# Fitting a minibinder around a tryptophan of a Nocardioides deacetylase

A tryptophan stood out on one strand of the binding site, its broad indole ring facing a 72-residue minibinder. It belonged to the target, the macrodomain-containing O-acetyl-ADP-ribose deacetylase (regulator of RNase III) from Nocardioides.

Target sequence: MQSRMQTITNTVNCVGIMGKGVALKFKNAHLANFADYEQRCRRNEVHPGVPYVFAADPKRNKPSLELVLNFPTKDHWRNPSRLEWVENGLQVLAAEYRDWGIKSLALPPLGCGNGGLAWSQVWPLIERHLSALPIDIEVWVPEGEESDEADEPQLDLFSG

Starting binder: MEFEELFEIIKRLFPKAEKGDKKAQAQLAQIGEKYKNMIIDNIPEIGMTYTPEEFSALMLYMGFVPIVKLKN

A model of the two together, with the target as the first chain:
Amino acid sequence: MQSRMQTITNTVNCVGIMGKGVALKFKNAHLANFADYEQRCRRNEVHPGVPYVFAADPKRNKPSLELVLNFPTKDHWRNPSRLEWVENGLQVLAAEYRDWGIKSLALPPLGCGNGGLAWSQVWPLIERHLSALPIDIEVWVPEGEESDEADEPQLDLFSG
Amino acid sequence: MEFEELFEIIKRLFPKAEKGDKKAQAQLAQIGEKYKNMIIDNIPEIGMTYTPEEFSALMLYMGFVPIVKLKN
Repeated sequence: MQSRMQTITNTVNCVGIMGKGVALKFKNAHLANFADYEQRCRRNEVHPGVPYVFAADPKRNKPSLELVLNFPTKDHWRNPSRLEWVENGLQVLAAEYRDWGIKSLALPPLGCGNGGLAWSQVWPLIERHLSALPIDIEVWVPEGEESDEADEPQLDLFSG
Repeated sequence: MEFEELFEIIKRLFPKAEKGDKKAQAQLAQIGEKYKNMIIDNIPEIGMTYTPEEFSALMLYMGFVPIVKLKN
């Protein structure tokens, strides 16, 4: 069942500045979260593997989105993600989710985009640390990379 | 290409795909394959732009599937 996402996860680096994309991000509906993130970076308060939450404005974000989980997977935008940071962040999330008010959670493949980690390395960490939590969790992955039995049909090949 | 440019293209294709335009559906699938890492890095922006139902449909058109764990 595709449930309503109350918390969405944003992967970040710890220094904030993203080259030519910074001005475009300030034009997005996420400006308050980005402004808060930039201030935290300026104060050296964002650390690899230490996530934090930001309260989303429900009137601007459809429909029941309440929180953004900011999850630092890089120390600097030039550097790759590390599994150690993903695992530590998952441990912090598992310890703090209740106090943060997380009721349901959407995750990206943490560190797997430009961070360079393989989904086969990241999924076991997600399963290990989050599978027992009493909240709905969804992770959106490219088709064919799901870690368990998926609902996707198997591609058939025919010889020509 | 920057994500914001790609997202403007996605925004134009998605309503057409929802109306059954097979070319738009194929184009969204190609975008998902070609720009996989960029989409992964920008899932939160997509999720904040659309309702949960729209987000799920769009991600499926782009070849992303959910792994879902439901609480008891």

All structures and binding effects here were computed, and only experiments could confirm them.

At the start, the binder's third helix and its lone strand met at that tryptophan, Trp140. The strand also paired with the target's backbone from Ile137 to Val141, while the binder's second helix lay against target Pro108, Pro109, Gly113 and Asn114. Each round made one binder mutation in the template, meaning the best design so far, and was judged against it.

## Round 1: Met48Gln

The bottom line on Met48Gln was poorer predicted binding. In the second helix, methionine had touched target Ile8, His30 and Val68, whereas glutamine kept only His30. Its polar amide probably suited the two aliphatic neighbours less well.

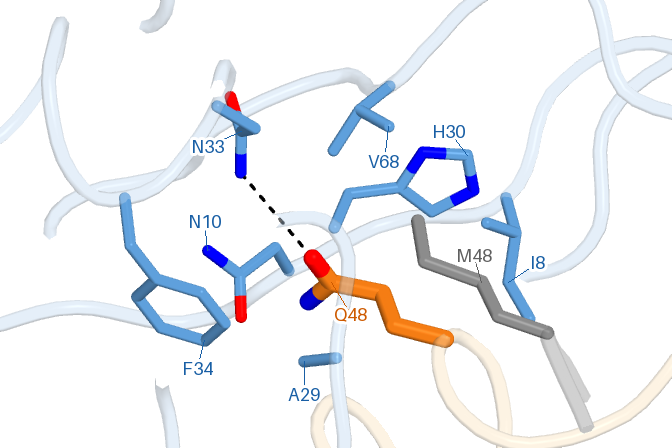
Met48Gln, with the old side chain gray, the new one orange, and target residues including Ile8, His30 and Val68 blue. Here and below, any dashes link polar atoms that lie close in one sampled model; the text follows the consensus of the predictions, so the two can differ.

## Round 2: Leu60Asn

Per the model, Leu60Asn probably boosted affinity, and it entered the template. Leucine in the third helix had rested on target Trp140, which asparagine only grazed. Binder Val65 gained contact with target Glu146, but binder Lys36 lost its salt bridge to target Glu145. These shifts did not readily explain the gain.

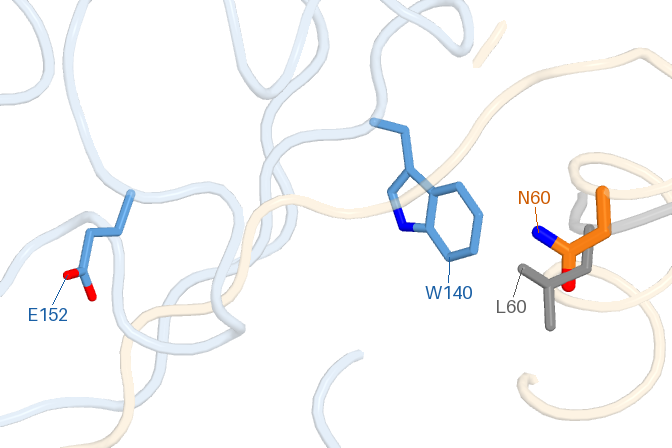
Leu60Asn beside target Trp140 and Glu152.

## Round 3: Phe64Leu

Variant Phe64Leu behaved in the model as a severely compromised binder. The strand's phenylalanine had spanned target Trp140, Val141 and Pro142. With leucine, the binder could not be placed reliably, suggesting that hydrophobicity without the flat ring was insufficient.

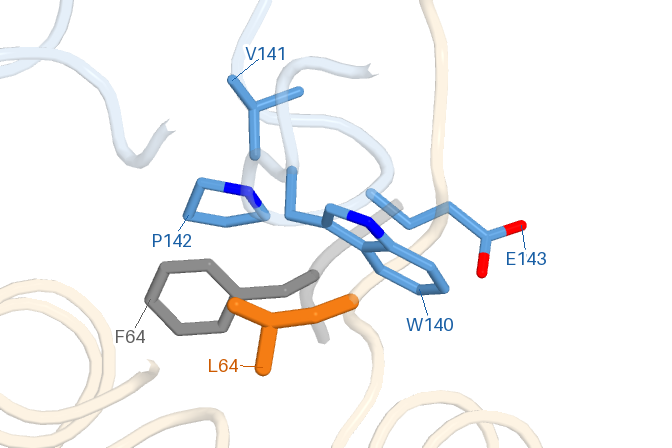
Phe64Leu with target Trp140, Val141 and Pro142.

## Round 4: Asn37Gln

For Asn37Gln, the prediction came down to much poorer binding. Asparagine in the second helix had sat against target Gly113, and the mutant gave no trustworthy arrangement. Glutamine carries the same amide one methylene further out, perhaps too far for such a close approach to the backbone.

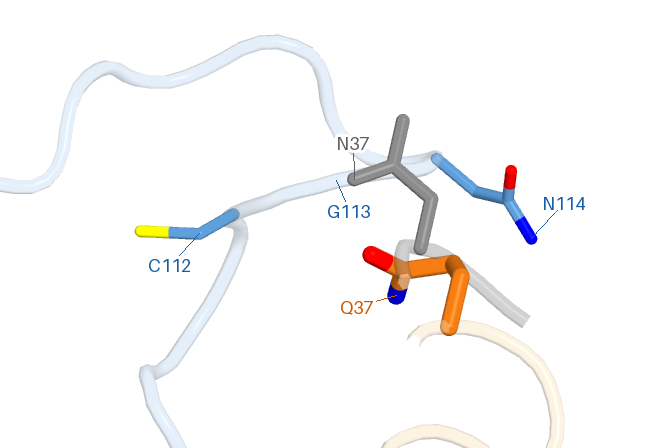
Asn37Gln near target Cys112, Gly113 and Asn114.

## Round 5: Phe55Val

By the model's estimate, Phe55Val sharply lowered affinity. Phenylalanine in the third helix had leaned on target Trp140, which valine scarcely reached. Lost ring packing was the likely cause, possibly compounded by valine's modest helix propensity.

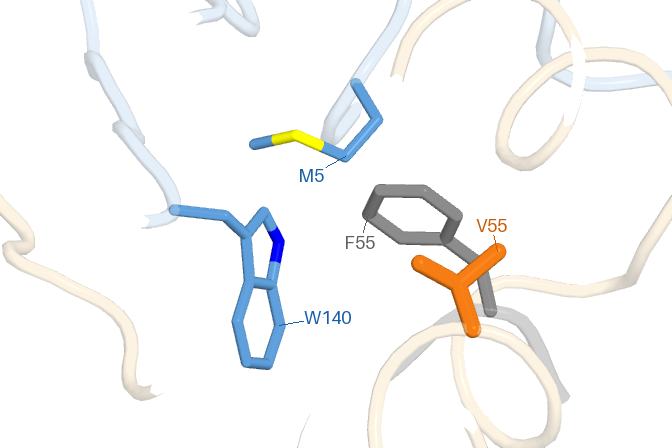
Phe55Val with target Met5 and Trp140.

## Round 6: Gly47Tyr

Variant Gly47Tyr was modelled as an improved binder and became the template. Glycine in the second helix had hardly engaged the target. Tyrosine lay against target Arg4, Ile8 and Ala106 and hydrogen-bonded to the Met5 backbone, while its own backbone bonded to Arg4. The ring apparently filled unused space, although binder Ile43, Pro44 and Met48 each gave up some contact.

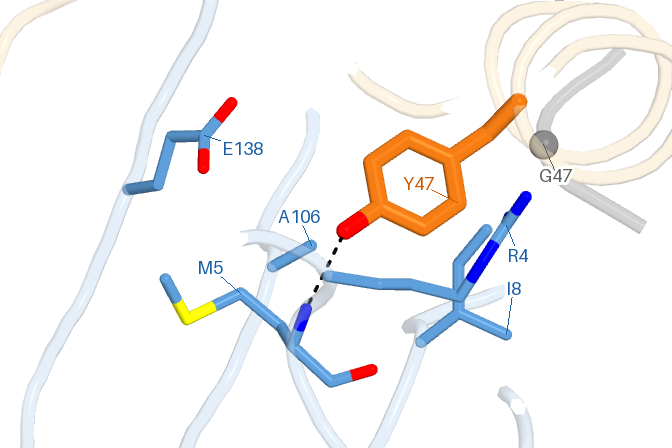
Gly47Tyr among target Arg4, Met5, Ile8 and Ala106.

## Round 7: Pro44Gly

The upshot of Pro44Gly was essentially unaffected predicted binding, so the template stood. Proline in the second helix had contacted target Ile8, while glycine merely brushed Ile8 and Thr9. Gains elsewhere, including binder Ile43 against target Pro108, may have balanced the losses.

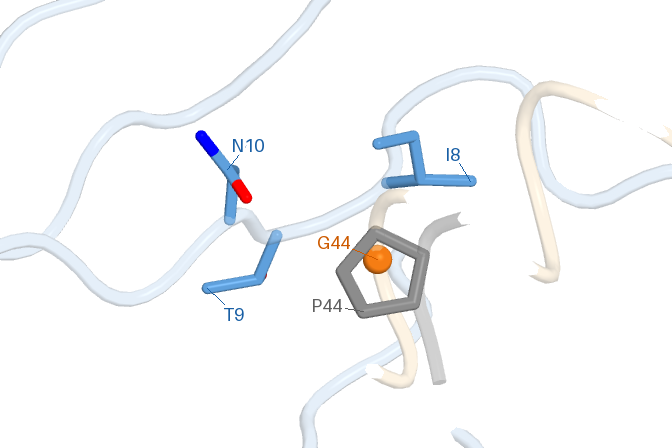
Pro44Gly beside target Ile8, Thr9 and Asn10.

## Round 8: Ile40Tyr

According to the model, Ile40Tyr probably lowered affinity. From the second helix, both side chains touched target Pro109, Cys112, Gly113 and Pro142, so the contacts alone offered no explanation. The larger, more polar tyrosine may have fitted this surface less comfortably.

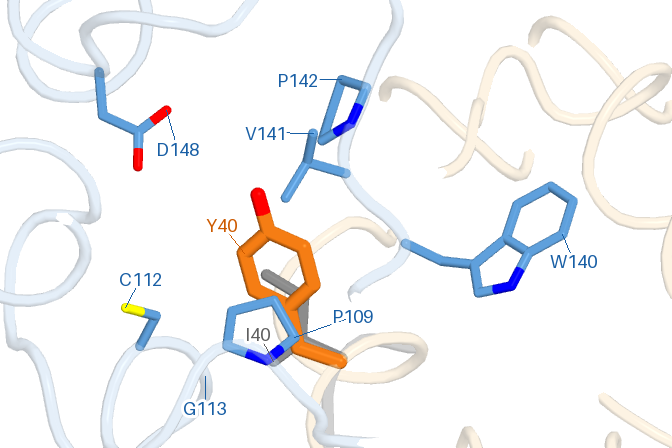
Ile40Tyr among target Pro109, Cys112, Gly113 and Pro142.

## Round 9: Ile40Ala

Variant Ile40Ala emerged as a far weaker predicted binder. Alanine retained target Pro109 but lost Cys112, Gly113 and Pro142. Taken with the tyrosine result, this suggested a space sized for a medium aliphatic side chain.

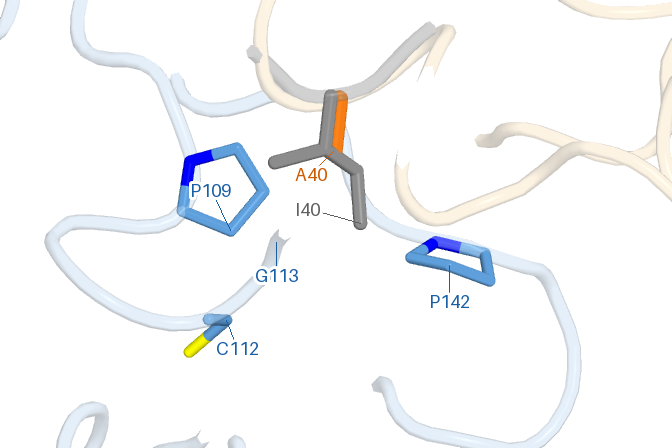
Ile40Ala with target Pro109, Cys112, Gly113 and Pro142.

## Round 10: Glu45Asp

The verdict on Glu45Asp was little change in computed binding, and glutamate stayed. It had only skimmed target Lys25 from the second helix, and aspartate did likewise with Phe26. Shortening a loosely engaged acid presumably cost little.

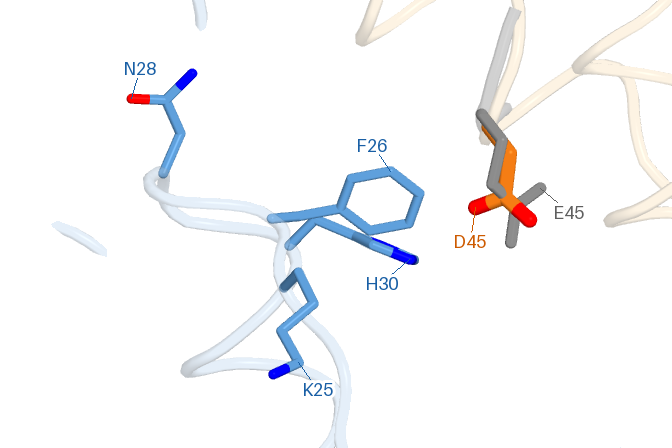
Glu45Asp near target Lys25 and Phe26.

## Round 11: Lys71Ile

The model indicated that Lys71Ile probably reduced affinity. In the binder's terminal loop, either residue touched target Pro134 and Ile135 and hydrogen-bonded through its backbone to Asp136. Those unchanged contacts left the drop unexplained, though lysine's positive charge may have complemented the nearby aspartate.

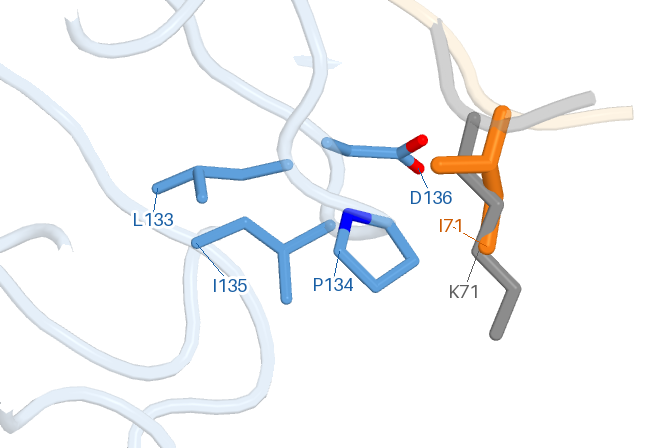
Lys71Ile beside target Pro134, Ile135 and Asp136.

## Round 12: Glu4Pro

Variant Glu4Pro behaved computationally as the template's equal and was not kept. Glutamate in the first helix had touched target Ala23, while proline found no lasting partner. That contact seemed dispensable, and proline is often tolerated near the start of a helix.

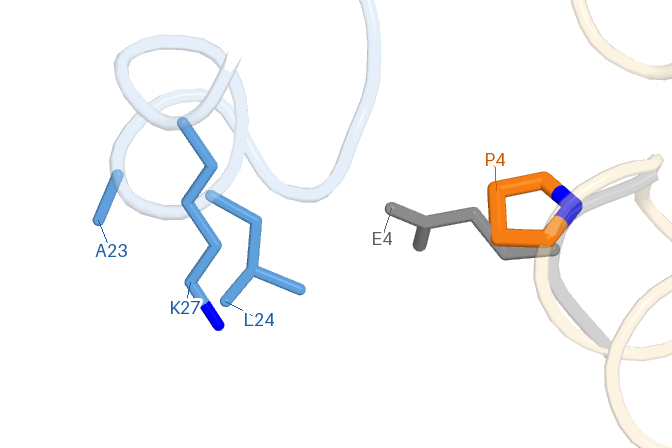
Glu4Pro near target Ala23, Leu24 and Lys27.

## Round 13: Ile43Trp

On balance, Ile43Trp left predicted binding about the same and was not adopted. Isoleucine in the second helix had lightly touched target Pro109 and Trp140. Tryptophan reached target Ile8, Ala106, Leu107 and Pro108 and hydrogen-bonded to the Thr9 backbone. Extra contacts brought no evident benefit, perhaps because accommodating the bulky ring had its own cost.

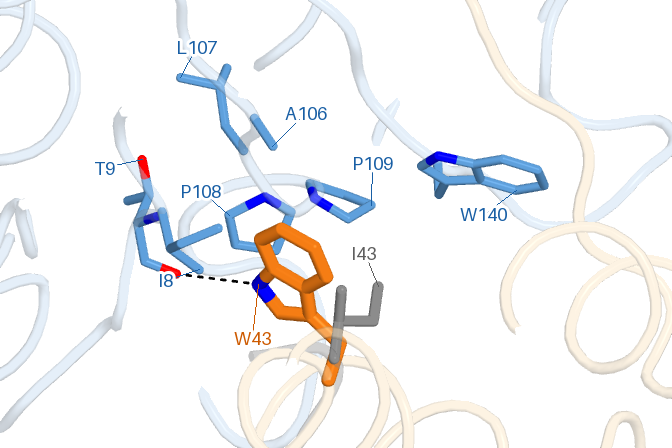
Ile43Trp among target Ile8, Thr9, Ala106, Leu107 and Pro108.

## Round 14: Ile67Ser

Per the model, Ile67Ser greatly lowered affinity. The strand's isoleucine had nestled against target Trp119, Trp123, Val141, Glu146 and Leu157 and paired with the Val139 backbone. Serine barely met Val139, the binder shifted, and its Lys69 lost hydrogen bonds to target Leu133 and Ile135. The hydrophobic side chain probably held the strand in place.

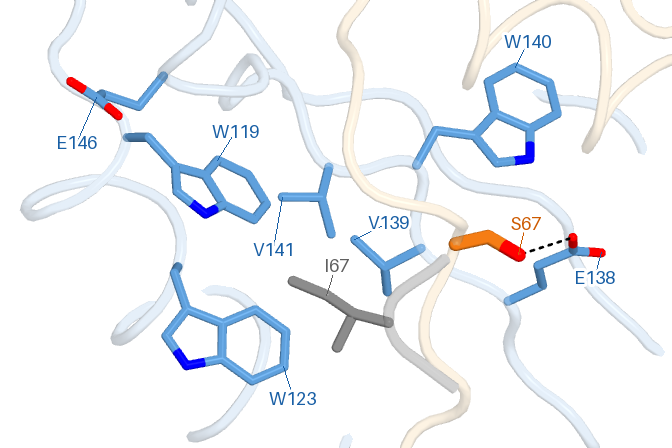
Ile67Ser with target Trp119, Trp123, Val139 and Val141.

## Round 15: Phe55Arg

Variant Phe55Arg was predicted to be a compromised binder. Arginine surrendered phenylalanine's packing against target Trp140 and only skirted Met5 and Glu138. Binder Tyr47 traded target Arg4 and Met5 for Glu138 and Trp140. As with valine, losing the third helix's ring contact seemed costly.

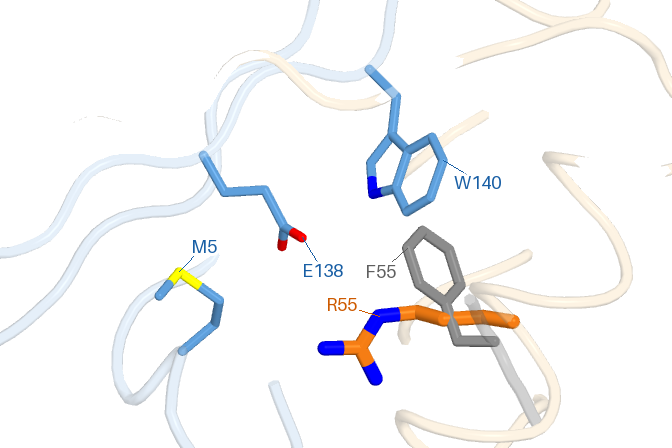
Phe55Arg near target Met5, Glu138 and Trp140.

## Round 16: Pro44Ala

The bottom line on Pro44Ala was improved predicted binding, and it joined the template. Contact moved from target Ile8 to Asn10, and binder Ile43 settled against target Pro108 and Trp140. Alanine favors a helix more than rigid proline or flexible glycine, which could explain why it helped where glycine had not.

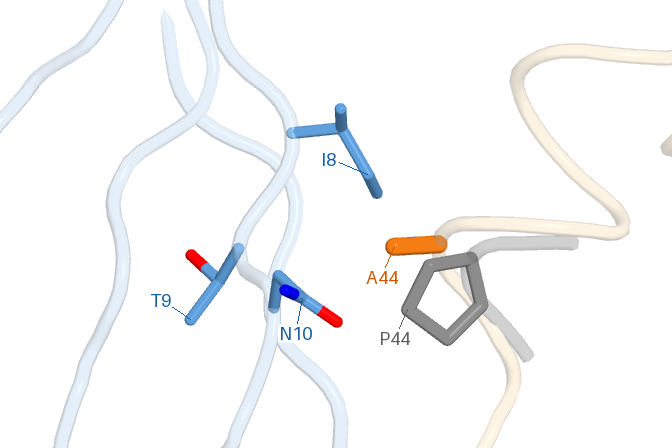
Pro44Ala beside target Ile8, Thr9 and Asn10.

## Round 17: Phe64Lys

In the model, Phe64Lys cut affinity steeply. The ring's contacts with target Trp140, Val141 and Pro142 gave way to packing and a backbone hydrogen bond with Glu143. The binder moved, and its Met59 also left target Trp140. Like leucine, lysine apparently could not replace an aromatic face.

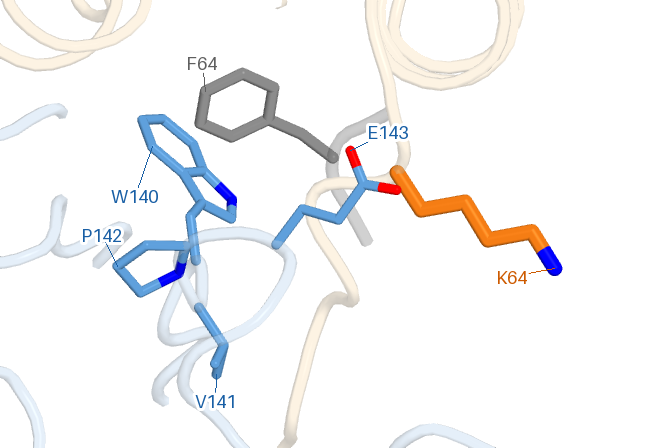
Phe64Lys with target Trp140, Val141, Pro142 and Glu143.

## Round 18: Ile67Val

Variant Ile67Val came out as a weaker binder in the prediction. Valine preserved the backbone pairing with target Val139 but lost Trp123, Val141 and Glu146. The penalty was milder than serine's, suggesting that both hydrophobicity and reach mattered.

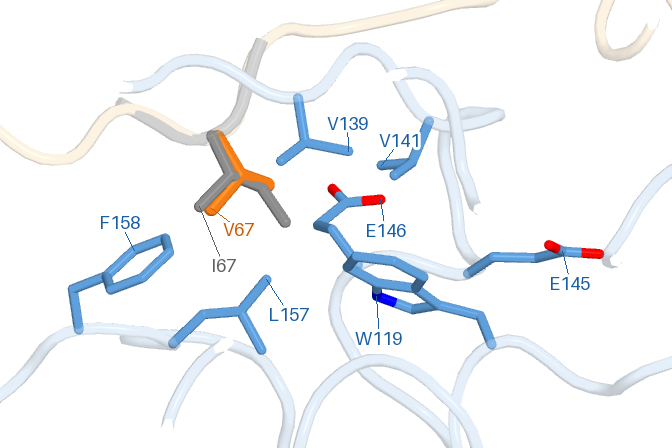
Ile67Val near target Val139, Val141 and Glu146.

## Round 19: Glu45Leu

The net result of Glu45Leu was roughly unaffected predicted binding, so it was not retained. In this template, glutamate had hydrogen-bonded to target Asn28 and touched His30, whereas leucine only brushed His30 and Phe34. Together with the aspartate result, this implied that the position contributed little.

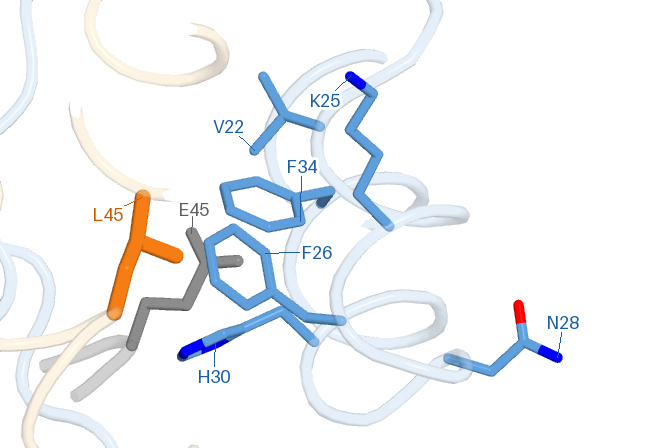
Glu45Leu beside target Asn28, His30 and Phe34.

## The final design: Pro44Ala+Gly47Tyr+Leu60Asn

The best design carried Pro44Ala+Gly47Tyr+Leu60Asn. It was predicted to bind far better than the starting binder, with a confidently modelled interface.

Final binder: MEFEELFEIIKRLFPKAEKGDKKAQAQLAQIGEKYKNMIIDNIAEIYMTYTPEEFSALMNYMGFVPIVKLKN

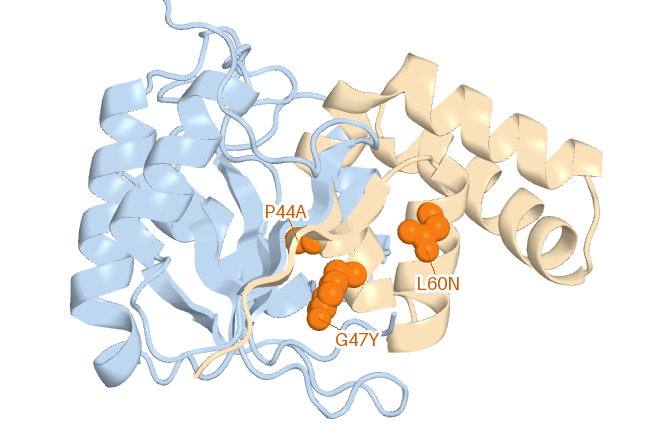
The whole final complex, with the target pale blue, the binder pale orange and the side chains of Pro44Ala+Gly47Tyr+Leu60Asn as orange spheres.

## What this target wanted from a binder

The predictions favored aromatic rings at binder positions 55 and 64 around target Trp140. They also favored a binder strand paired with the target's backbone, anchored by Ile67 against target Trp123 and Val141 and followed by lysine at 71. In the binder's second helix, they preferred asparagine at 37 and isoleucine at 40 against target Gly113, alanine at 44, tyrosine at 47 reaching target Ile8 and Ala106, and nonpolar methionine at 48. Asparagine was preferred to leucine at 60 for unclear reasons, while positions 4, 43 and 45 tolerated the mutations tried.

The changes to avoid, by the same predictions, were removing either of those phenylalanine rings, shortening binder Ile67, lengthening Asn37, making Ile40 much larger or smaller, putting a polar amide at 48, or replacing Lys71 with isoleucine.